# Reading a nanobody's interface with a Mesorhizobium monooxygenase

A histidine near the end of the target's chain offers a ring to pack against, a side chain that can hydrogen-bond, and an accessible backbone. The starting nanobody (VHH) uses all of these in meeting its target, an antibiotic biosynthesis monooxygenase from Mesorhizobium.

Target sequence: MSKINQTVNGGSVFRVDKFVVPAGAREEILAKVRTTHELLRLQHGFVQDFLLEQFSGPGEFNLVTIVEWESQAAVDNVVPIVKDAHER

Starting nanobody: QVKLEESGGGLVQAGRSLRLSCAASEHLLLFSRLGWFRQAPGKERESVAVIDVTDGSTSYADSVKGRFTISRDNAKKTLYLQMNSLKPEDTAVYYCAAEYKLTGGYYSWGQGTQVTVSS

Structure prediction before any mutation:
């Protein structure tokens, strides 16, 4: 089962990914997230993205990424592009 | 580049154990799910064991519950399948699979490793 896509008022589709990142993996994880988000920003239907870190306080996750797309079709179209980039 | 490489397959007698390993080229936290699938000749590929990377929950095919255990070592970027009390019915090619977190919608697959269980 893939990640949950959530539509928020206005018809947009949001992809939300949650991580529990240990301190020793932070740089590696963030580098890969940033590289992937750079590719996403170039795609049709991309709206905006956010990278949210929590360094202290209550919560199960300490890194959340959000990408807003214009439609589910935009999300579906980007999957093979990202897959190809990851396999290169 | 996402690459998965299985090892640990082979020929074993029924009742014995094997441990499969899957080395990933990326940190395992970049995936939403990690799993083992298998395909016997003439049958469809089936899910054997899956772990949700975020919450650690696991699921198993009914046919392997209590005998197989999925686990991982994040430091080694390695997924494992401990297979105990093997049966001839477990004979198959076993595939490591990982679903990438950020876009999802697809599994990356290893090349597979053959497990053959003789009576």
């Amino acid at each position: 089962m893939s990640k949950i896509n959530q539509t928020v008022n206005g018809g947009s589709v949001f992809r939300v990914d949650k991580f529990v990142v240990p301190a020793g993996a932070r740089e590696e994880i963030l580098a890969k997230v940033r590289t992937t988000h750079e590719l996403l920003r170039l795609q049709h239907g991309f709206v905006q993205d956010f990278l949210l870190e929590q360094f202290s306080g209550p919560g199960e996750f300490n890194l959340v990424t959000i990408v807003e797309w214009e439609s589910q079709a935009a999300v579906d179209n980007v999957v093979p592009i990202v897959k190809d980039a990851h396999e290169r | 580049q996402v690459k998965l490489e299985e090892s640990g397959g082979g020929l074993v007698q029924a009742g014995r154990s094997l441990r499969l390993s899957c080395a990933a080229s990326e940190h395992l936290l970049l995936f939403s799910r990690l799993g083992w699938f298998r395909q016997a000749p003439g049958k469809e590929r089936e899910s054997v064991a899956v772990i949700d990377v975020t919450d650690g929950s696991t699921s198993y095919a009914d046919s392997v519950k209590g005998r197989f255990t999925i686990s991982r070592d994040n430091a080694k970027k390695t997924l494992y399948l401990q297979m105990n009390s093997l049966k001839p019915e477990d004979t198959a090619v076993y595939y490591c699979a990982a679903e990438y977190k950020l876009t999802g919608g697809y599994y990356s697959w290893g090349q597979g490793t053959q497990v053959t269980v003789s009576s």

Every structure and outcome here comes from computation, and none from measurement. Residues are numbered sequentially along each chain, not by an antibody convention. Each mutant is made from the running best and compared with it.

## 1. Gly104Ser + Tyr106Ser

In the binder's CDR3 loop, Gly104 grazes target Arg15 and Val79, while Tyr106 rests on Val79 and Lys83 and hydrogen-bonds to His86. Would serines at both positions bind weaker or stronger? Weaker, the prediction says.

The mutant cannot be placed confidently on the target. Serine probably lacks tyrosine's reach along the helix, though either mutation could be responsible.

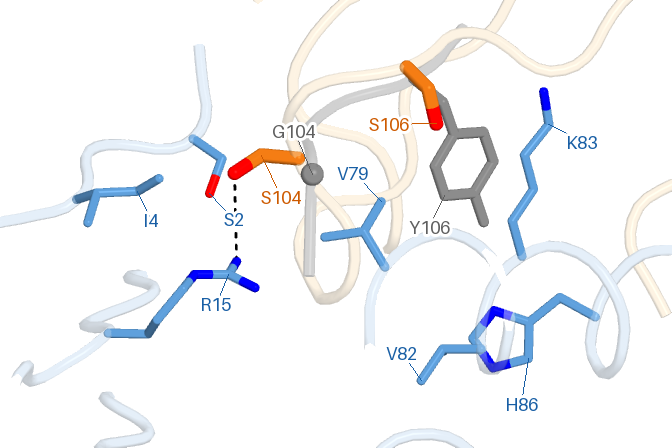
Gly104Ser + Tyr106Ser, with old side chains gray, new ones orange, and target residues including Arg15, Val79, Lys83 and His86 blue. These views use one predicted model apiece and draw its polar contacts as dashes; the text counts only contacts that most of the models share.

## 2. Leu29Tyr

Leu29, in CDR1, leans on target Pro22. Say we put tyrosine there: gain, loss, or no real change in binding? A predicted loss.

Tyrosine keeps Pro22 and reaches target Val20, and binder His27 gains a hydrogen bond to Glu28, but binder Val2 stops packing against His86. The larger ring may shift how the nanobody sits.

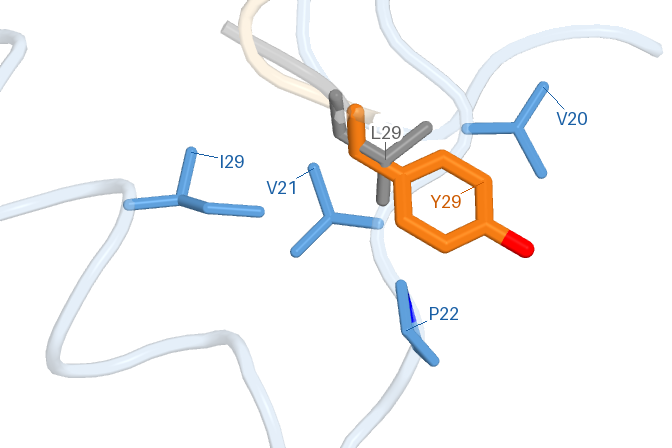
Leu29Tyr beside target Val20, Val21, Pro22 and Ile29.

## 3. Arg33Lys + Leu102Asp

Arg33 in CDR1 just brushes target Met1 and Ser2, and Leu102 in CDR3 sits among target Asp17, Phe19, Val33 and Thr36. Should we prioritize this mutant? No, its computed binding falls.

No reliable binding geometry emerges. Aspartate is the likelier culprit, since it would bring a negative charge into a largely nonpolar pocket beside Asp17.

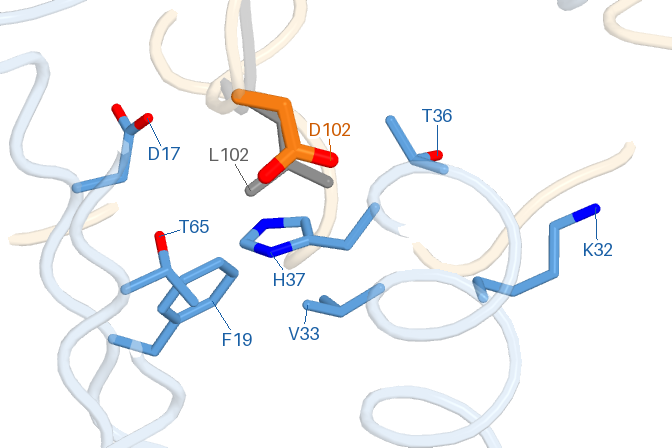
Leu102Asp among target Asp17, Phe19, Val33 and Thr36.

## 4. Arg33His + Tyr100Trp + Thr103Asn

Binder Arg33 lies at the interface's fringe. In CDR3, Tyr100 hydrogen-bonds to target Thr36 and touches His86, while Thr103 touches Val82 and bonds to Arg15 through its backbone. Do these mutations hurt binding? No, they are predicted to help, and this becomes the running best.

His33 has no stable target contact. Trp100 lies against target Lys32 and His86, and Asn103 against Arg15, Leu40 and Val67. The backbones of binder Leu102 and Asn103 both hydrogen-bond to Asp17. CDR3 seems better seated, but no single mutation can take the credit.

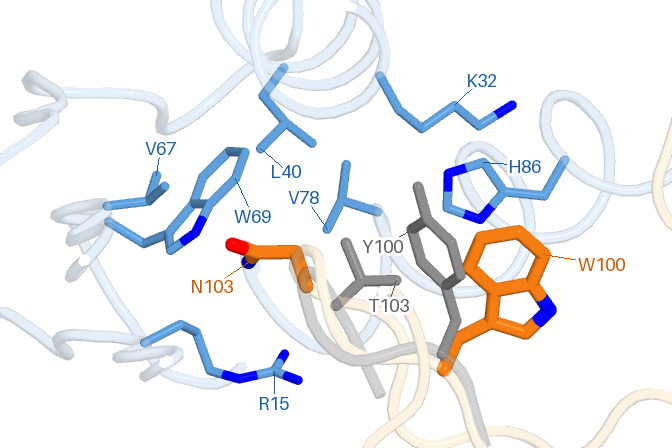
Tyr100Trp + Thr103Asn with target Arg15, Lys32, Leu40, Val67 and His86.

## 5. Leu30Tyr

Leu30 in CDR1 rests against Ile29 and Lys32 on a target helix. How would you describe tyrosine's impact on binding? Negative, by the calculation.

The ring keeps both partners, but binder His27 leaves target Ala25 and Ile29, and framework Lys77 loses its salt bridge to Glu28. Extra bulk may push these neighbours off the helix.

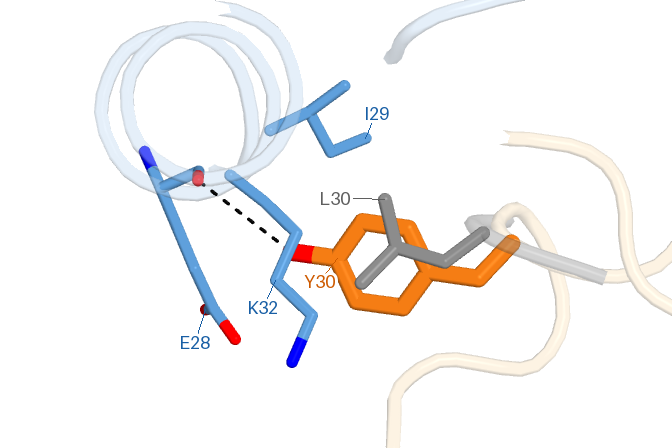
Leu30Tyr beside target Glu28, Ile29 and Lys32.

## 6. Leu29Phe + Leu102Val + Ser108Ala

Binder Leu29 touches target Pro22. In CDR3, Leu102 bonds to Asp17 and meets Lys32, Val33 and Thr36, while Ser108 hydrogen-bonds to Glu87. Would this mutant bind weaker or stronger? Far weaker, as modelled.

Phe29 adds target Val20, but Ala108 cannot keep serine's bond. Val102 trades Lys32 for Phe19 and loses the backbone bond to Asp17. The missing hydrogen bonds plausibly outweigh the new packing.

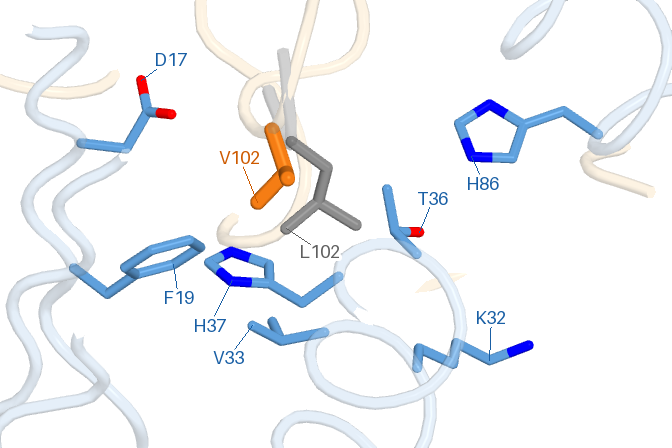
Leu102Val with target Asp17, Phe19, Lys32, Val33 and Thr36.

## 7. His33Tyr + Asn103Leu + Gly105Thr

Binder His33 has no steady partner, and Gly105 in CDR3 skims target Ser2 and Arg15. Binder Asn103 contacts Arg15, Leu40 and Val67 and bonds to Asp17. Say we make all three mutations: gain, loss, or no real change? A computed loss.

Tyr33 and Thr105 only graze the target. Leu103 packs against Leu40 and Val78 but gives up the backbone bond, which may contribute, although the mutations' effects cannot be separated.

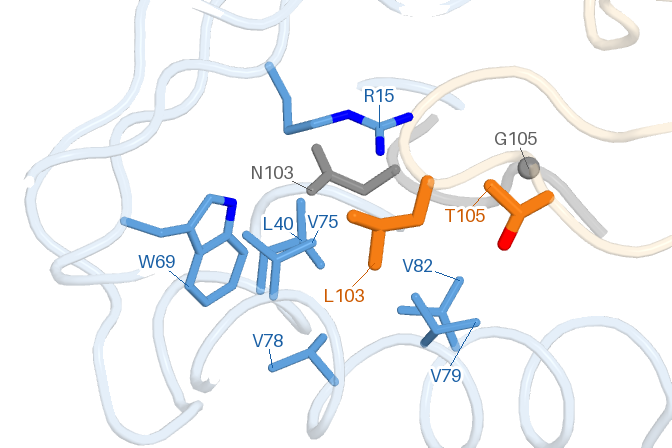
Asn103Leu + Gly105Thr near target Arg15, Leu40, Val78 and Val79.

## 8. Asp52Ile

Asp52 in CDR2 makes no lasting contact with the target. Does isoleucine here deserve priority? No, binding is expected to fall.

Isoleucine finds no partner either, yet binder Leu29 leaves Pro22 and binder Asn103 loses its bond to Asp17. Direct contacts do not explain this; perhaps aspartate helps shape the binder's loops.

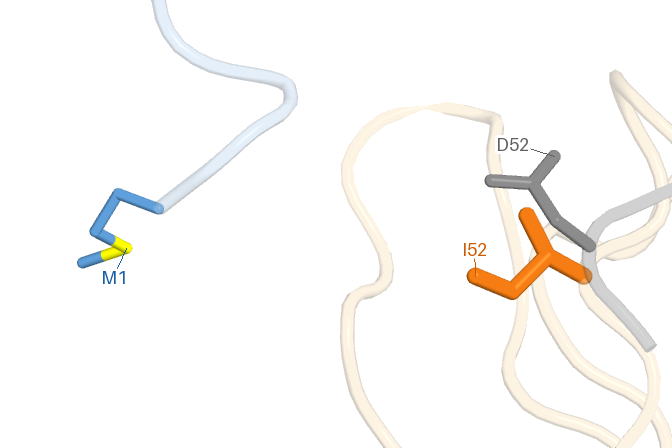
Asp52Ile shown with target Met1.

## 9. Asn103Arg

Binder Asn103 lies against target Arg15, Leu40 and Val67, with its backbone bonded to Asp17. Does arginine hurt binding? Yes, severely, in the prediction.

The nanobody has no convincing position on the target. A long, positive side chain probably suits neither the nonpolar wall of this pocket nor the like charge of Arg15.

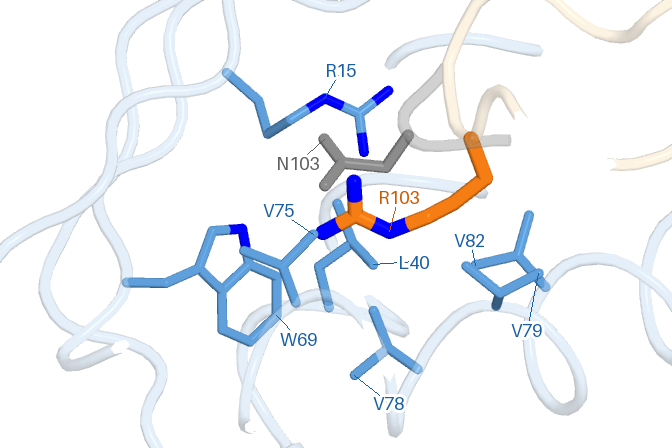
Asn103Arg among target Arg15, Leu40, Trp69 and Val78.

## 10. Leu30Met + Gly105Asn

Binder Leu30 contacts target Ile29 and Lys32, while Gly105 hardly reaches Ser2 and Arg15. What impact would you expect on binding? The predicted effect is positive, and both mutations join the running best.

Met30 stays on Lys32, and Asn105 touches target Met1 and hydrogen-bonds to Arg15. Binder Gln1 also gains a bond between its backbone and that of Arg88. Methionine's flexibility, asparagine's polar reach, or both could be helping.

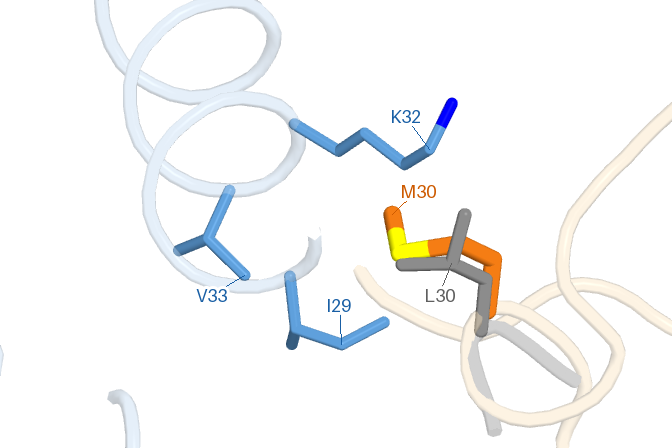
Leu30Met beside target Ile29, Lys32 and Val33.

## 11. Leu29Phe + Leu102Ile

Binder Leu29 now touches target Val21 and Ile29. Binder Leu102 bonds to Asp17 and nestles among Asp17, Phe19, Val33, Thr36 and Thr65. Would these replacements bind weaker or stronger? Much weaker, we compute.

Phe29 adds target Pro22. Ile102 keeps the backbone bond but loses Val33 and Thr65, and binder Val2 loses its bond to His86. Branching nearer the backbone may fill the pocket poorly, though Phe29 could share the blame.

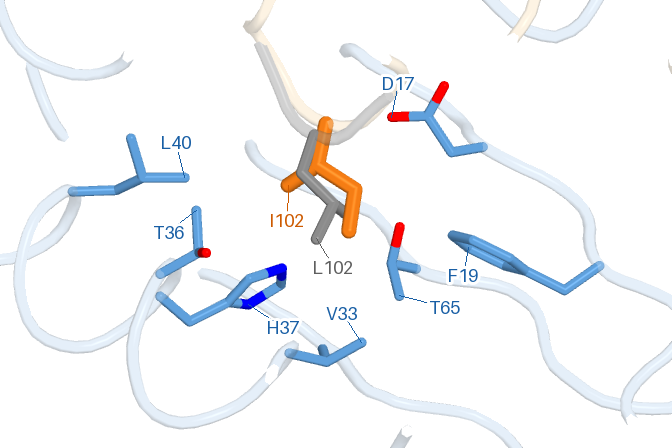
Leu102Ile among target Asp17, Phe19, Val33, Thr36 and Thr65.

## 12. His27Phe + Leu29Phe + Asn105Thr

In CDR1, His27 meets target Ile29, and Leu29 meets Val21 and Ile29. Binder Asn105 touches Met1 and bonds to Arg15. Suppose we build this mutant: gain, loss, or neither? The modelling gives a loss.

Phe27 moves to target Ala25 and Glu28, Phe29 lies on Pro22 and Ile29, and Thr105 makes only glancing contact. Binder Gln1 and Val2 lose their backbone bonds, suggesting that the new rings do not repay the lost polar contacts.

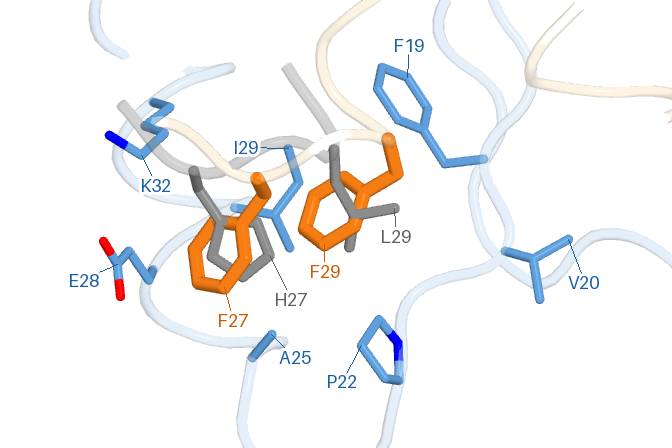
His27Phe + Leu29Phe with target Pro22, Ala25, Glu28 and Ile29.

## 13. Met30Trp + Thr54Ile + Asn103Asp

Binder Met30 rests on target Lys32. Thr54 in CDR2 touches Lys18 and Phe61 and bonds to the Lys18 backbone, while binder Asn103 now meets Arg15, Leu40 and Trp69. Should this mutant be a priority? No, predicted binding falls sharply.

Trp30 spreads across target Phe19, Ile29, Lys32 and Val33, but Ile54 loses threonine's hydrogen bond. Asp103 bonds to Trp69 yet sits near the negative Asp17. Repulsion and the missing hydroxyl may both count against it.

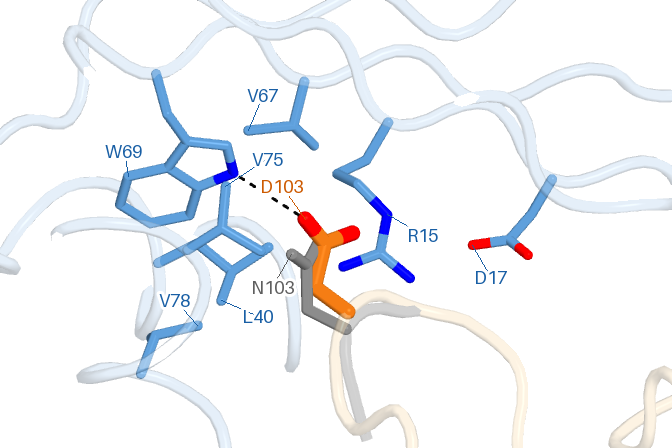
Asn103Asp near target Arg15, Asp17, Leu40 and Trp69.

## 14. Met30Leu

Binder Met30 contacts target Lys32, and this mutation restores the original leucine while keeping Asn105. How would you rate its impact on binding? Negative, according to the prediction.

Leucine regains target Ile29, but binder Gln1 loses its bond to Arg88, and binder Glu26 and Leu102 lose packing. This isolates a benefit from methionine, whose unbranched chain may let its neighbours settle.

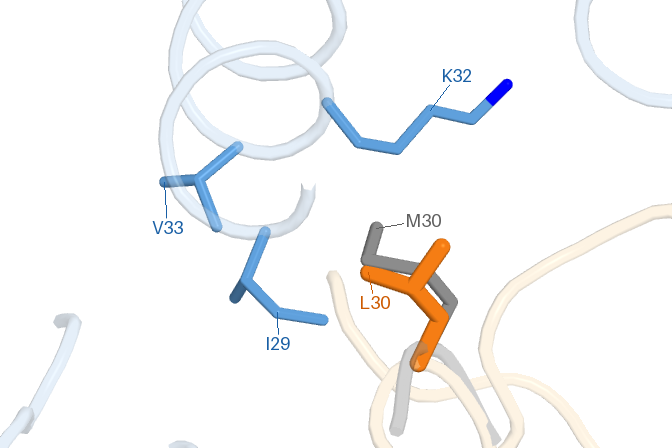
Met30Leu with target Ile29, Lys32 and Val33.

## 15. Leu102Phe + Tyr106His

Binder Leu102 fills the pocket around target Phe19, Val33 and Thr65. Tyr106 lies against Lys83 and His86, hydrogen-bonding to the latter. Would the mutant bind weaker or stronger? It is predicted to be far weaker.

Phe102 bonds through its backbone to Arg15 and Asp17 and reaches His37, but loses Thr65. His106 retains only Lys83, and binder Asn103 leaves Leu40. Crowding in the pocket and separation from His86 are both plausible causes.

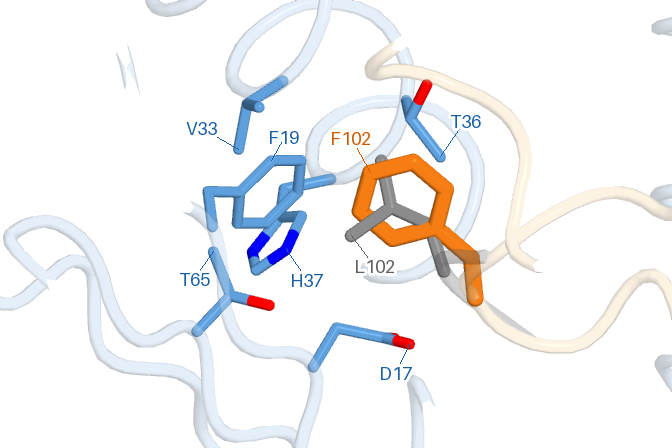
Leu102Phe among target Phe19, Val33, Thr36, His37 and Thr65.

## 16. Asn103Phe

Binder Asn103 sits against target Arg15, Leu40 and Trp69. Does phenylalanine hurt binding? No, the calculation says it helps, and it enters the running best.

The ring packs against target Thr36, Leu40, Val78 and Val82, and its backbone hydrogen-bonds to Arg15. Covering this largely nonpolar surface between helices apparently outweighs the hydrogen bonds lost by binder Gln1 and Asn105.

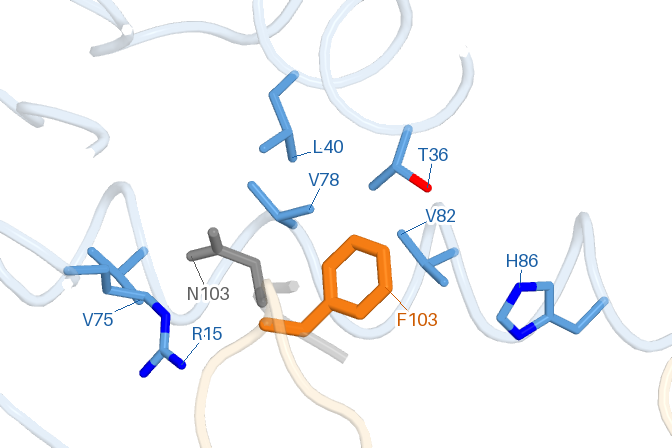
Asn103Phe with target Arg15, Thr36, Leu40, Val78 and Val82.

## 17. His33Glu + Trp100Tyr + Gly104Phe

Binder His33 now touches target Met1, Trp100 rests on His86, and Gly104 skims Arg15, Val75 and Val79. Say we replace all three: gain, loss, or no real change? A large predicted loss.

Glu33 and Tyr100 keep those partners, and Phe104 contacts target Val13, Arg15, Trp69, Val75 and Val79. However, binder Val2 comes off His86 and Leu102 off Phe19. The added ring may act as a wedge, though its effect is not isolated.

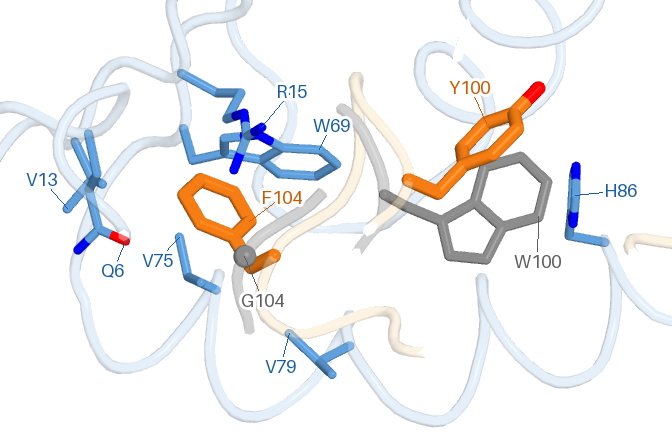
Trp100Tyr + Gly104Phe near target Val13, Arg15, Trp69, Val79 and His86.

## 18. Lys101Arg

Lys101 in CDR3 lies along target Asp17 and Phe19 and hydrogen-bonds to the Lys18 backbone. Should we prioritize arginine here? No, modelled binding drops steeply.

Arginine keeps the bond and Phe19 but no longer packs against Asp17, and binder Gln1, Val2 and Thr54 each lose packing. The charge is unchanged, so the broader tip probably disturbs the fit.

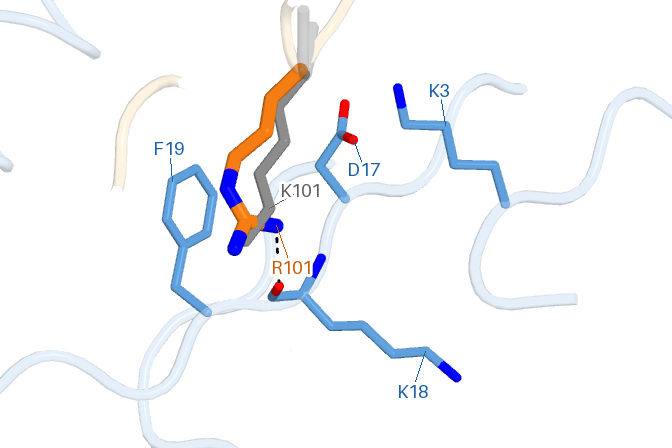
Lys101Arg beside target Lys3, Asp17, Lys18 and Phe19.

## 19. His27Thr + Tyr106Ile

Binder His27 touches target Ile29, while Tyr106 spans Val79, Val82, Lys83 and His86 and bonds to that histidine. Do these mutations hurt binding? Yes, the expected damage is large.

Thr27 shifts to target Glu28 and Lys32. Ile106 keeps the valines and Lys83 but loses His86, and binder Phe103 loses its bond to Arg15. Tyrosine's length and hydroxyl are probably missed, though Thr27 may contribute.

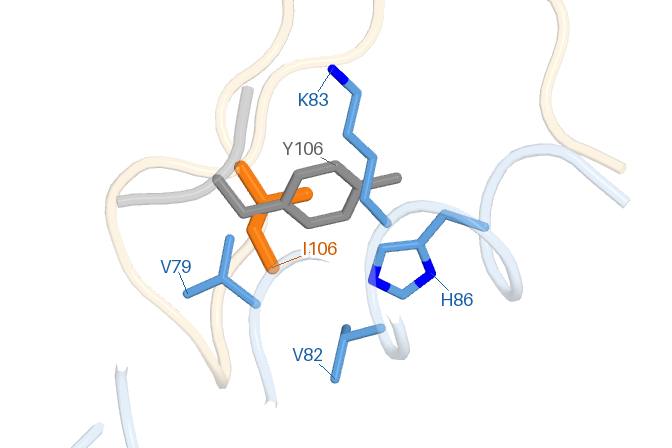
Tyr106Ile along target Val79, Val82, Lys83 and His86.

## What does this target want?

The overall best is mutant 16: QVKLEESGGGLVQAGRSLRLSCAASEHLLMFSHLGWFRQAPGKERESVAVIDVTDGSTSYADSVKGRFTISRDNAKKTLYLQMNSLKPEDTAVYYCAAEWKLFGNYYSWGQGTQVTVSS

It carries Leu30Met + Arg33His + Tyr100Trp + Thr103Phe + Gly105Asn. Its interface is confidently modelled, and it is predicted to bind far better than the start.

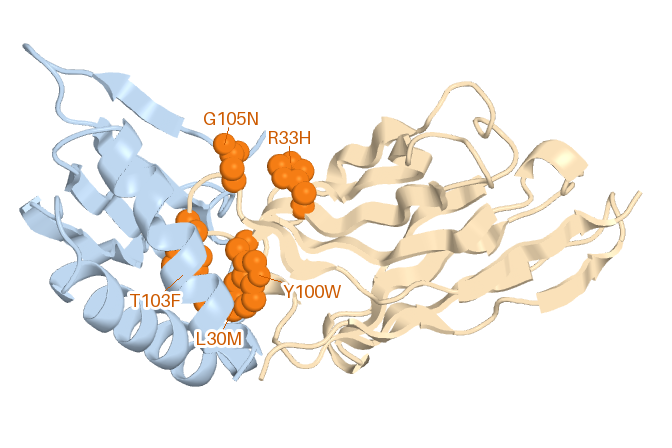
The final complex, with the target pale blue, the binder pale orange, and side chains that differ from the start as orange spheres.

The predictions favor an interface carried by CDR3. Binder position 101 prefers lysine to arginine along the target's Asp17–Phe19 strand. Leucine suits 102, with its backbone bonded to Asp17, and tyrosine suits 106, reaching His86; every replacement at these two positions fares worse, although always alongside other mutations. At 103, phenylalanine is favored against target Leu40, Val78 and Val82.

Outside CDR3, the predictions favor flexible methionine at binder position 30 over leucine or tyrosine. The best design also keeps binder Val2 on His86, Glu26 paired with Lys32, and Thr54 bonded to Lys18. Its His33, Trp100 and Asn105 arrive in groups, so their individual value remains uncertain.

The predictions argue against charge at binder positions 102 and 103, aromatic rings at 29 and isoleucine at 52, and more tentatively against replacing Gly104. Added bulk tends to be favored only when it fills a pocket while leaving the binder's hold on the strand and on His86 intact.